# Replacements in a minibinder against a cupin

The target is a cupin from Gammaproteobacteria, possibly one domain of the full protein.

Target sequence: MTSRHFSESAVVFKPDMACDVVPLTPELYQHLDERYDQFHRHALIALHNFTADWSTWEIHPHGDEMVFLVSGEIEFLLNTADGVETVLLNSSGSYVIVPKNTWHTARVKHAASCLFMTPGEGTLNADSPAG

Starting minibinder: MTKKEILEELVKKLRALIKKNPGDEELRYRAEFIIGLGQRAIDAGDFIEKFTKEQVEKMAKNILESIKR

Predicted structure:
Amino acid sequence: MTSRHFSESAVVFKPDMACDVVPLTPELYQHLDERYDQFHRHALIALHNFTADWSTWEIHPHGDEMVFLVSGEIEFLLNTADGVETVLLNSSGSYVIVPKNTWHTARVKHAASCLFMTPGEGTLNADSPAG
Amino acid sequence: MTKKEILEELVKKLRALIKKNPGDEELRYRAEFIIGLGQRAIDAGDFIEKFTKEQVEKMAKNILESIKR
């Protein structure tokens, strides 16, 4: 048994709480699409490094997403019933829970490294929250 | 074409495929899932830096062929 690094692999949590280590290869997307039942009751854990604002908004209709700040600074915008709420992560170890069915995006002035736990079923991307 | 542009083109083609098949919900769910993965890689960038342009081109081609089935 060896340690692993999120620059080289992602993790899929399956409905029975077992996990798979999935190498970050060119076949990743096809593998995820073919193996995991449209991500019904699965979560993807992956590290992402950003140097610019997200270009789209995203929504996960069937579960909460956790975003954990490893380093840097990132500002999440969450489209709620009361308007767009802003959540700043600027301390290593801080995190945000994006509630299910909440359109969200991010602004990144310089850089951020974040670990995501994403409930992938039914994920959509759009230029704006109105869809 | 850069590796990022290849992913952007993949996302565009997947959106077109959804529009061409408006009643095919399975296709829509599969395509939207891959669009989400692709969009995050476009915005993050570091995932595809691991691969050659040829590998990214092959990845995009295989995805489009697989999802049409």
């Amino acid at each position: 048994m060896t340690s692993r690094h999120f620059s080289e692999s992602a993790v899929v949590f399956k409905p029975d709480m077992a996990c798979d280590v999935v190498p970050l290869t060119p076949e990743l997307y096809q593998h995820l699409d073919e193996r995991y039942d449209q991500f019904h009751r699965h979560a993807l854990i992956a590290l992402h490094n950003f140097t610019a604002d997200w270009s789209t908004w995203e929504i996960h209709p069937h579960g909460d997403e956790m975003v954990f700040l490893v380093s840097g600074e990132i500002e999440f915008l969450l489209n709620t019933a009361d308007g767009v709420e802003t959540v700043l992560l600027n301390s290593s170890g801080s995190y945000v829970i994006v509630p299910k069915n909440t359109w969200h995006t991010a602004r990144v002035k310089h850089a951020a490294s974040c670990l995501f736990m994403t409930p992938g079923e039914g994920t959509l991307n759009a230029d704006s929250p109105a869809g | 074409m850069t590796k990022k542009e290849i992913l952007e083109e993949l996302v565009k083609k997947l959106r077109a495929l959804i529009k061409k098949n408006p009643g095919d919900e399975e296709l829509r769910y599969r395509a939207e899932f891959i669009i989400g993965l692709g969009q995050r890689a476009i915005d993050a960038g570091d995932f595809i830096e691991k691969f050659t342009k040829e590998q990214v081109e092959k990845m995009a081609k295989n995805i489009l062929e697989s999802i049409k089935r």

All structures and binding effects here are computed rather than measured, and they may be mistaken.

Trial 1. The first replacement is aspartate 43 to glycine, in the binder's second helix. The aspartate rests against the target's Trp54 and hydrogen-bonds to both the backbone and side chain of Ser55. The predicted effect is negative. Glycine makes no lasting contact, so the design probably misses that polar anchor, and the flexible residue may also loosen the helix.

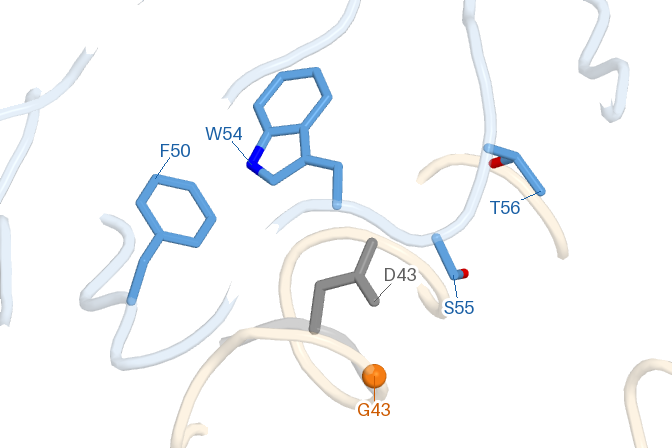
Aspartate 43 to glycine beside the target's Trp54 and Ser55, with the old side chain gray, the new one orange and target residues blue. Here and below, any dashes link polar atoms that lie close in one sampled model; the discussion ignores those that don't recur across predictions.

Trial 2. On the same helix we try glutamine 39 to glutamate. The glutamine hydrogen-bonds to the target's Ser55 and lies against Thr56 and Asn125. By the model, binding is essentially unchanged, and the baseline stays. Glutamate keeps only the Asn125 contact, which suggests the other two are dispensable.

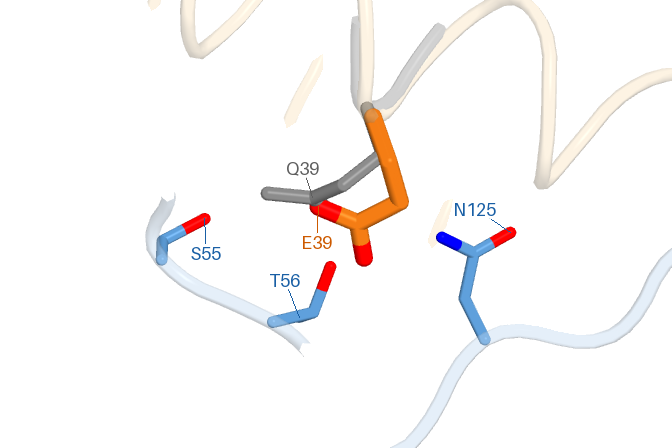
Glutamine 39 to glutamate, with the target's Ser55, Thr56 and Asn125.

Trial 3. Three replacements come together: leucine 37 to aspartate, alanine 44 to serine and phenylalanine 47 to leucine. Leu37, in the second helix, packs against the target's Tyr29 and Leu32 and makes a backbone hydrogen bond to Tyr29. Ala44, in the following loop, meets the target's Phe50, while Phe47, in the third helix, covers its Leu24, Leu28 and Tyr29. This design is far less likely to bind, by the model. Asp37 gains a hydrogen bond to Tyr29 but loses Leu32, Leu47 loses Leu28, and Ser44 keeps its partner. Thinner hydrophobic packing is a plausible cause, though no single replacement can be blamed.

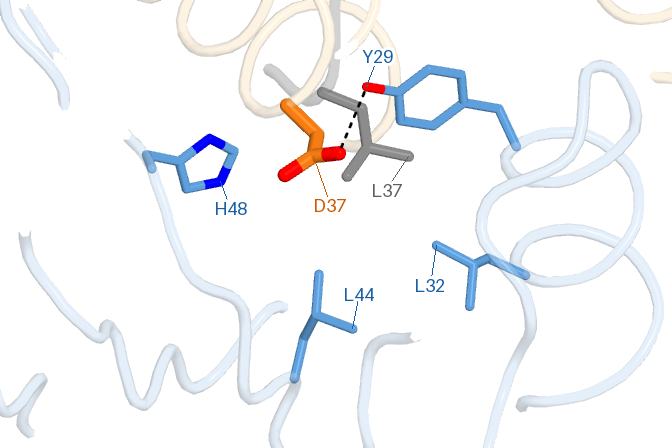
Leucine 37 to aspartate among the target's Tyr29, Leu32, Leu44 and His48.

Trial 4. Next are arginine 30 to asparagine, aspartate 43 to asparagine and methionine 59 to leucine. Arg30, in the second helix, forms a salt bridge with the target's Asp33, Asp43 holds its Ser55, and Met59, in the fourth helix, touches its Pro26. The predicted effect is strongly negative. Asn43 preserves the aspartate's contacts, but Asn30 trades the salt bridge for a hydrogen bond to the target's Gln38, and Leu59 only grazes Pro26. Those two losses are suspects, as is the missing charge at 43.

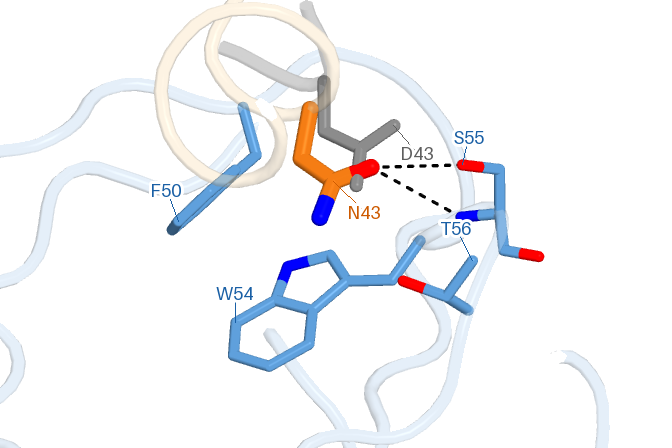
Aspartate 43 to asparagine, with the target's Phe50, Trp54, Ser55 and Thr56.

Trial 5. We take glutamine 39 to serine, again changing the residue that meets the target's Ser55, Thr56 and Asn125. The model makes this design less likely to bind. Serine hardly reaches Asn125, and several packing contacts elsewhere disappear. Since glutamate was tolerated without the Ser55 bond, the problem is probably the shorter reach.

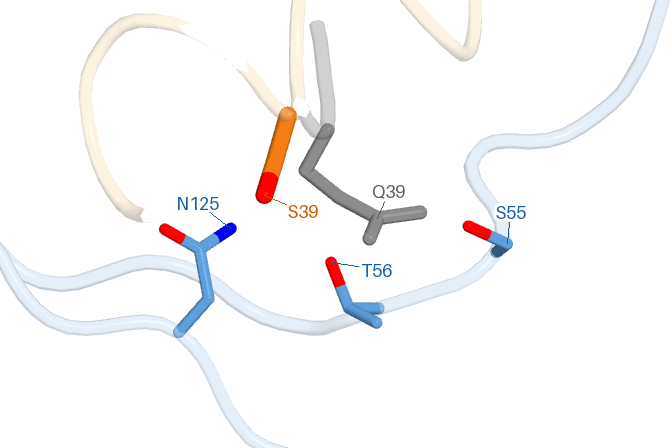
Glutamine 39 to serine, near the target's Ser55, Thr56 and Asn125.

Trial 6. This trial combines phenylalanine 33 to histidine, aspartate 43 to isoleucine and aspartate 46 to threonine. Phe33, in the second helix, sits against the target's Leu32, Asp33 and Phe39. Asp43 hydrogen-bonds to the target's Ser55, and Asp46, in the third helix, to its Asn49. A large negative effect is predicted. His33 retains only Phe39, and neither Ile43 nor Thr46 has a firm contact. Losing two polar anchors along with aromatic packing is probably too much at once.

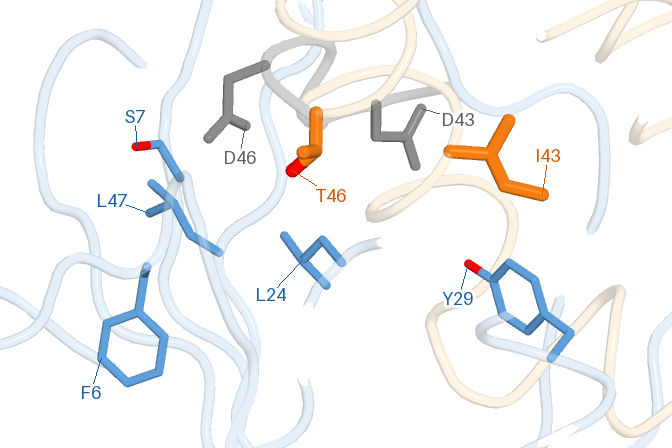
Aspartate 43 to isoleucine and aspartate 46 to threonine, with the old binder laid onto the new pose and the target's Phe6, Ser7, Leu24, Tyr29 and Leu47 drawn.

Trial 7. The replacements are glutamate 32 to asparagine, leucine 37 to glycine and aspartate 46 to alanine. Glu32, in the second helix, leans on the target's Leu124, Leu37 on its Tyr29 and Leu32, and Asp46 bonds to its Asn49. Binding becomes much less likely in the model. Asn32 keeps its contact, but Gly37 and Ala46 nearly lose theirs, and the binder's Phe47 and Ile63 both leave the target's Tyr29. The packing around that tyrosine seems to unravel.

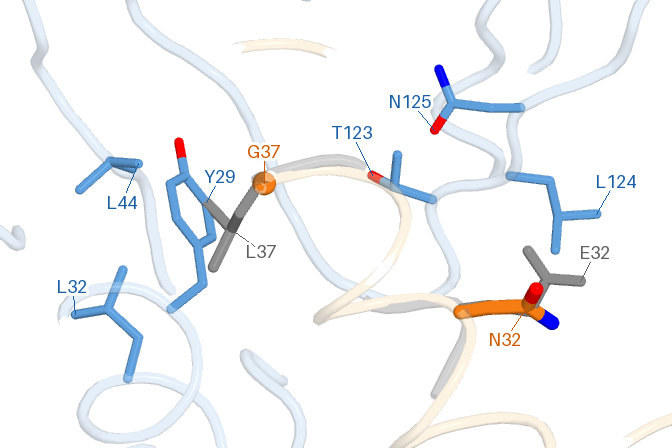
Leucine 37 to glycine and glutamate 32 to asparagine, with the target's Tyr29, Leu32 and Leu124.

Trial 8. Here we change arginine 28 to asparagine, at a second-helix position that just brushes the target's Leu124. The predicted effect is neutral, leaving the baseline in place. Asparagine has no stable target contact, and the arginine apparently contributed little.

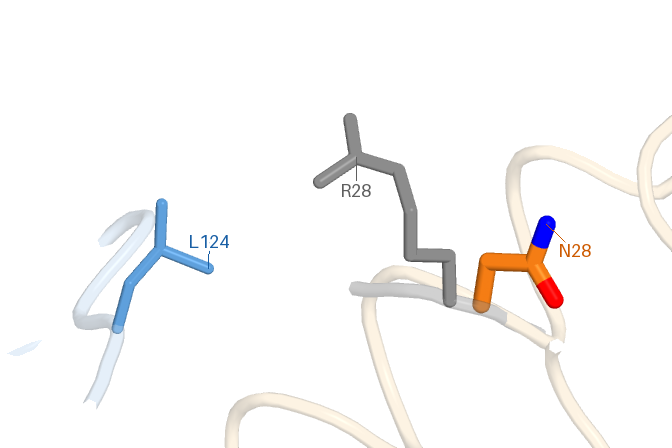
Arginine 28 to asparagine beside the target's Leu124.

Trial 9. The second helix receives phenylalanine 33 to tyrosine, leucine 37 to tryptophan and alanine 41 to tryptophan. Phe33 and Leu37 share the target's Leu32, and Ala41 only skims its Tyr29. By the model, the result is far less likely to bind. All three new residues touch more of the target: Tyr33 adds Gln38, Trp37 reaches Phe39, Leu44, Thr118 and Gly120, and Trp41 spans Leu28 to His48 while hydrogen-bonding to Tyr29. Crowding is possible, since Trp37 loses the backbone bond to Tyr29, but the contacts alone do not explain the drop.

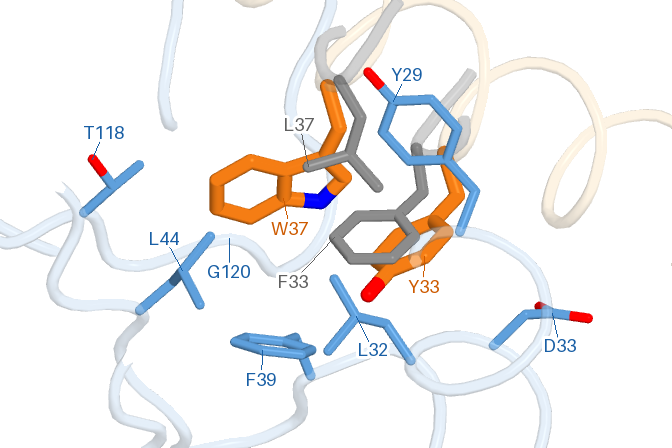
Phenylalanine 33 to tyrosine and leucine 37 to tryptophan, with the target's Tyr29, Leu32, Asp33 and Phe39.

Trial 10. We make isoleucine 34 to histidine, where the second helix packs against the target's Asp33. The effect on predicted binding is negative. Histidine touches the target's Gln30 instead, the binder's Leu37 loses its backbone bond, and its Phe47 leaves the target's Leu24 and Leu28. The ring probably shifts the binder away from that hydrophobic patch.

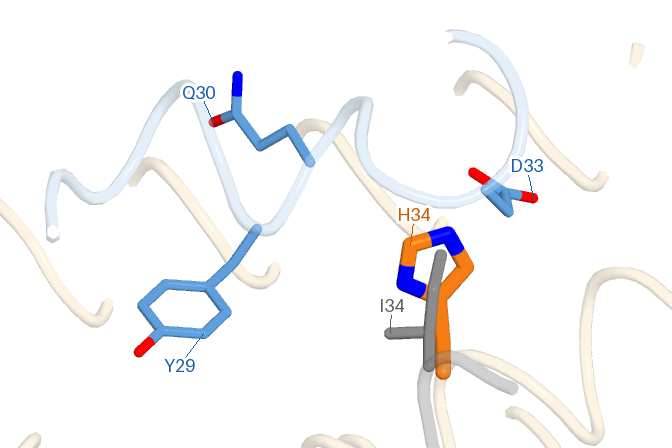
Isoleucine 34 to histidine near the target's Tyr29, Gln30 and Asp33.

Trial 11. This set is glutamine 39 to histidine, alanine 44 to isoleucine and phenylalanine 51 to isoleucine. Gln39 bonds to the target's Ser55, Ala44 touches its Phe50, and Phe51, in the loop after the third helix, covers its Thr25 and Pro26. The model predicts a strongly negative effect. His39 makes only faint contacts, Ile44 moves to the target's Leu24 and His48, and Ile51 keeps just Pro26. The binder's Asp43 also loses Trp54 and the Ser55 backbone, perhaps because its bulkier neighbor displaces it.

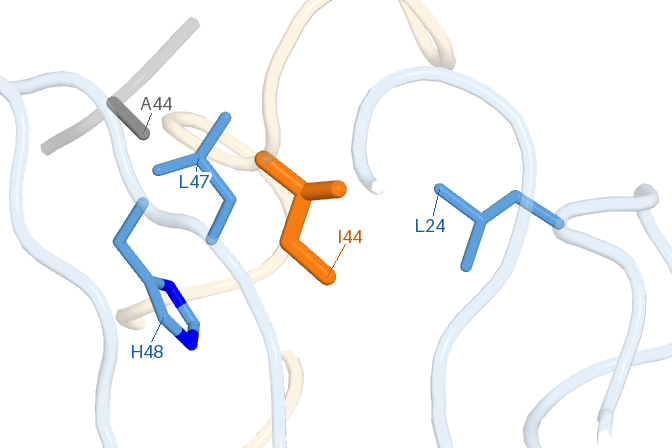
Alanine 44 to isoleucine, with the old binder laid onto the new pose and the target's Leu24, Leu47 and His48 drawn.

Trial 12. Now come glutamate 32 to valine, arginine 40 to tryptophan and isoleucine 63 to glycine. Glu32 touches the target's Leu124. Arg40, in the second helix, packs against the target's His48 and Phe116 and pairs with its Glu58, while Ile63, in the fourth, rests on its Tyr29. The design is much less likely to bind, by the model. No reliable placement emerges, so the new contacts are unknown. Tryptophan cannot replace a salt bridge and glycine may weaken the helix, but either explanation is conjecture.

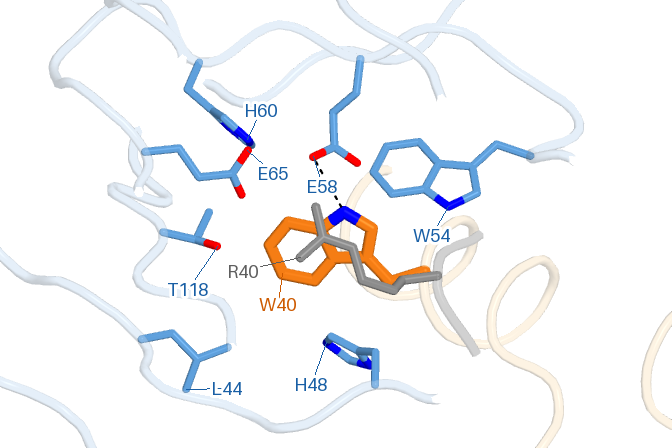
Arginine 40 to tryptophan, with the target's His48, Trp54, Glu58 and His60.

Trial 13. We pair glutamate 32 to threonine and leucine 37 to tryptophan with serine 66 to threonine. Glu32 meets the target's Leu124 and Leu37 its Tyr29 and Leu32. Ser66, in the fourth helix, touches the target's Gln30 and hydrogen-bonds to its Glu34. The predicted effect is large and negative. Thr32 keeps Leu124, Trp37 exchanges Leu32 for Leu44 and Thr118, and Thr66 bonds to Gln30 instead of Glu34. Tryptophan may fit poorly at 37, although it is not tested alone.

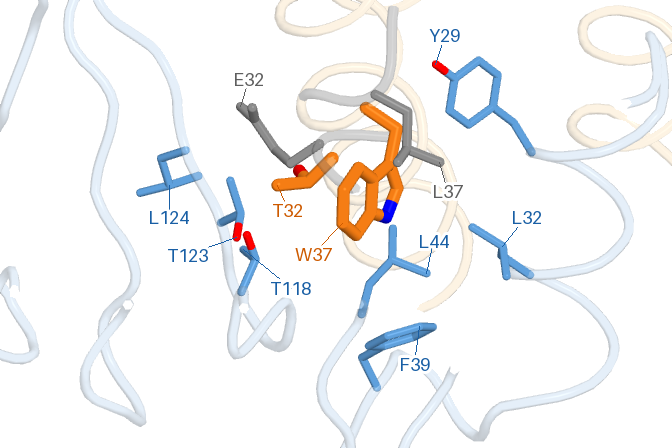
Leucine 37 to tryptophan and glutamate 32 to threonine, with the target's Tyr29, Leu32, Thr118 and Leu124.

Trial 14. The replacements are glutamine 39 to tyrosine, glycine 45 to proline and phenylalanine 51 to histidine. Gln39 meets the target's Ser55, Thr56 and Asn125, and Phe51 covers its Thr25 and Pro26. Gly45, at the start of the third helix, has no regular partner. The predicted effect is positive, and all three enter the baseline. Tyr39 keeps Thr56 and Asn125 without the Ser55 bond, while His51 preserves its packing and adds a hydrogen bond to the target's Leu24 backbone. Pro45 scarcely touches the target's Asn49 but may stiffen the helix start. Any of the three could account for the gain.

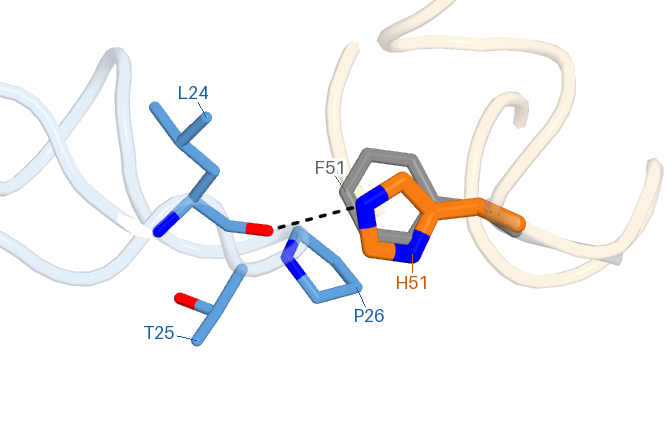
Phenylalanine 51 to histidine beside the target's Leu24, Thr25 and Pro26.

Trial 15. On the new baseline we try glycine 38 to phenylalanine, at a second-helix position in marginal contact with the target's Tyr29. The model finds this less likely to bind. The ring does pack against Tyr29, and the binder's Ile63 loses the target's Asp33, but the contacts offer no clear explanation.

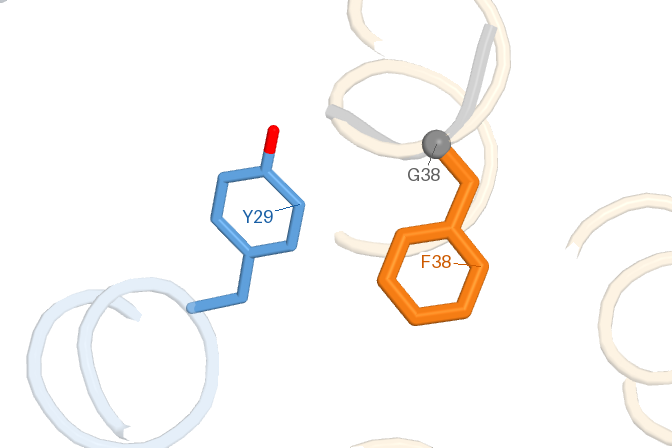
Glycine 38 to phenylalanine next to the target's Tyr29.

Trial 16. The second helix takes arginine 28 to glutamate, leucine 37 to tryptophan and isoleucine 42 to threonine. Arg28 and Ile42 lightly touch the target's Leu124 and Ser55, respectively, and Leu37 packs on its Tyr29 and Leu32. The predicted effect is sharply negative. Glu28 and Thr42 make no persistent contacts. Trp37 keeps the leucine's partners and adds the target's Leu44, but the binder's Ile63 loses the target's Gln30 and Asp33. The larger ring may be pushing the fourth helix away.

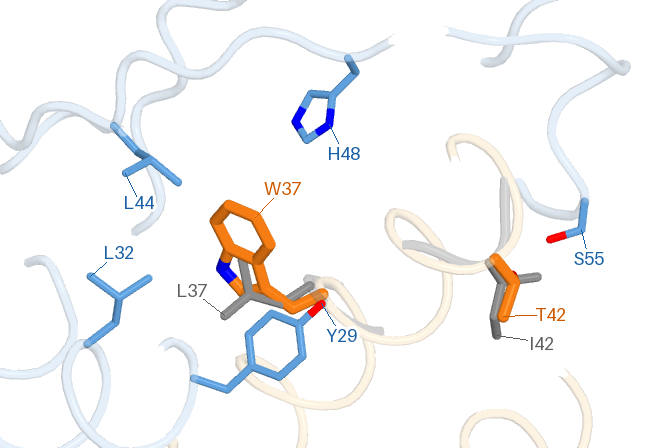
Leucine 37 to tryptophan and isoleucine 42 to threonine, with the target's Tyr29, Leu32, Leu44 and Ser55.

Trial 17. We introduce glycine 38 to tyrosine, histidine 51 to tyrosine and glutamine 55 to tyrosine. Gly38 grazes the target's Tyr29, His51 holds its Leu24 to Pro26 stretch, and Gln55, in the fourth helix, touches its Pro26. By the model, binding is far less likely. The complex cannot be placed with confidence, so crowding by the three rings is only a guess, albeit one consistent with phenylalanine at 38.

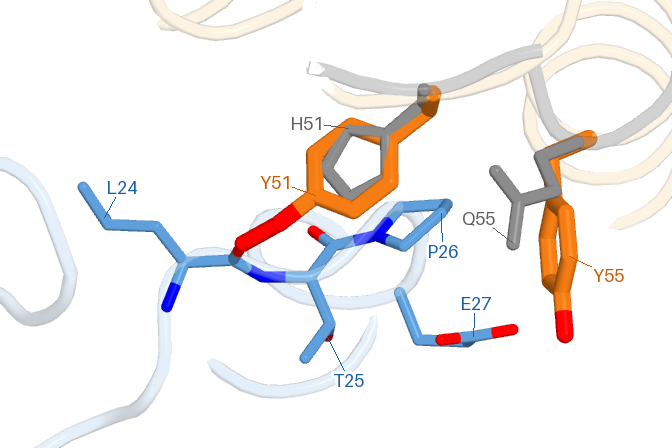
Histidine 51 to tyrosine and glutamine 55 to tyrosine, with the target's Leu24, Thr25, Pro26 and Glu27.

Trial 18. The replacement is alanine 41 to aspartate, where the second helix comes just within reach of the target's Tyr29. This design is more likely to bind, by the model, and becomes the baseline. Asp41 both packs against Tyr29 and hydrogen-bonds to it. A compact carboxylate probably suits the tyrosine hydroxyl without the bulk that tryptophan brought in trial 9.

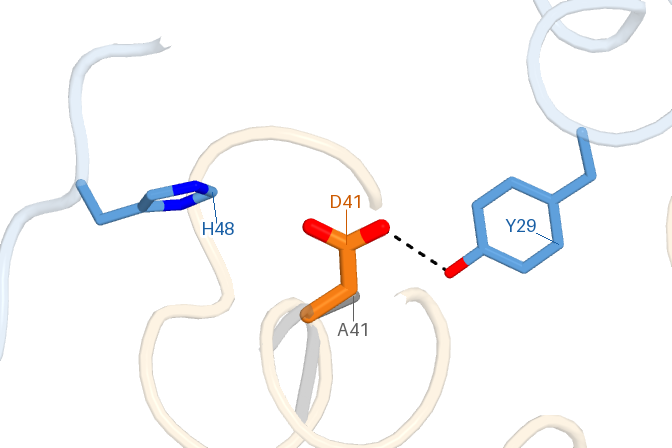
Alanine 41 to aspartate, with the target's Tyr29 and His48.

The best design carries Tyr39, Asp41, Pro45 and His51. It is predicted to bind better than the start, with a confidently modelled interface.

Final sequence: MTKKEILEELVKKLRALIKKNPGDEELRYRAEFIIGLGYRDIDAPDFIEKHTKEQVEKMAKNILESIKR

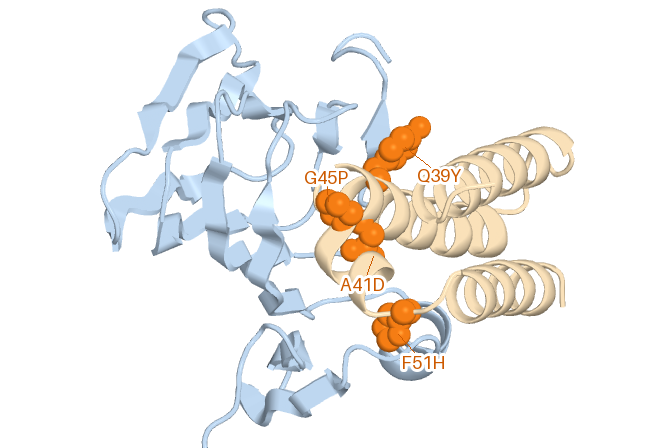
The final complex, with the target pale blue, the binder pale orange and side chains that differ from the start as orange spheres.

The predictions favor close, moderately sized packing around the target's Tyr29 and the neighboring Leu24, Pro26, Leu28 and Leu32. The binder supplies this through Phe33, Ile34, Leu37, Phe47, Met59 and Ile63, with Asp41 adding a hydrogen bond to the tyrosine. Polar anchors surround that core: the binder's Arg30 and Arg40 pair with the target's Asp33 and Glu58, and its Asp43, Asp46 and His51 bond to Ser55, Asn49 and the Leu24 backbone. On the binder, position 39 appears to need enough reach to meet the target's Asn125, position 44 probably does best small, and Pro45 belongs to the favored combination.

Single replacements support Asp41 and argue against glycine at 43, serine at 39, histidine at 34 and phenylalanine at 38. The remaining preferences are less certain, since they rest on modelled contacts or combined replacements. They point to keeping the salt bridges and avoiding glycine, aspartate or tryptophan at 37, because on this target the model does not reward extra contact from bulk alone.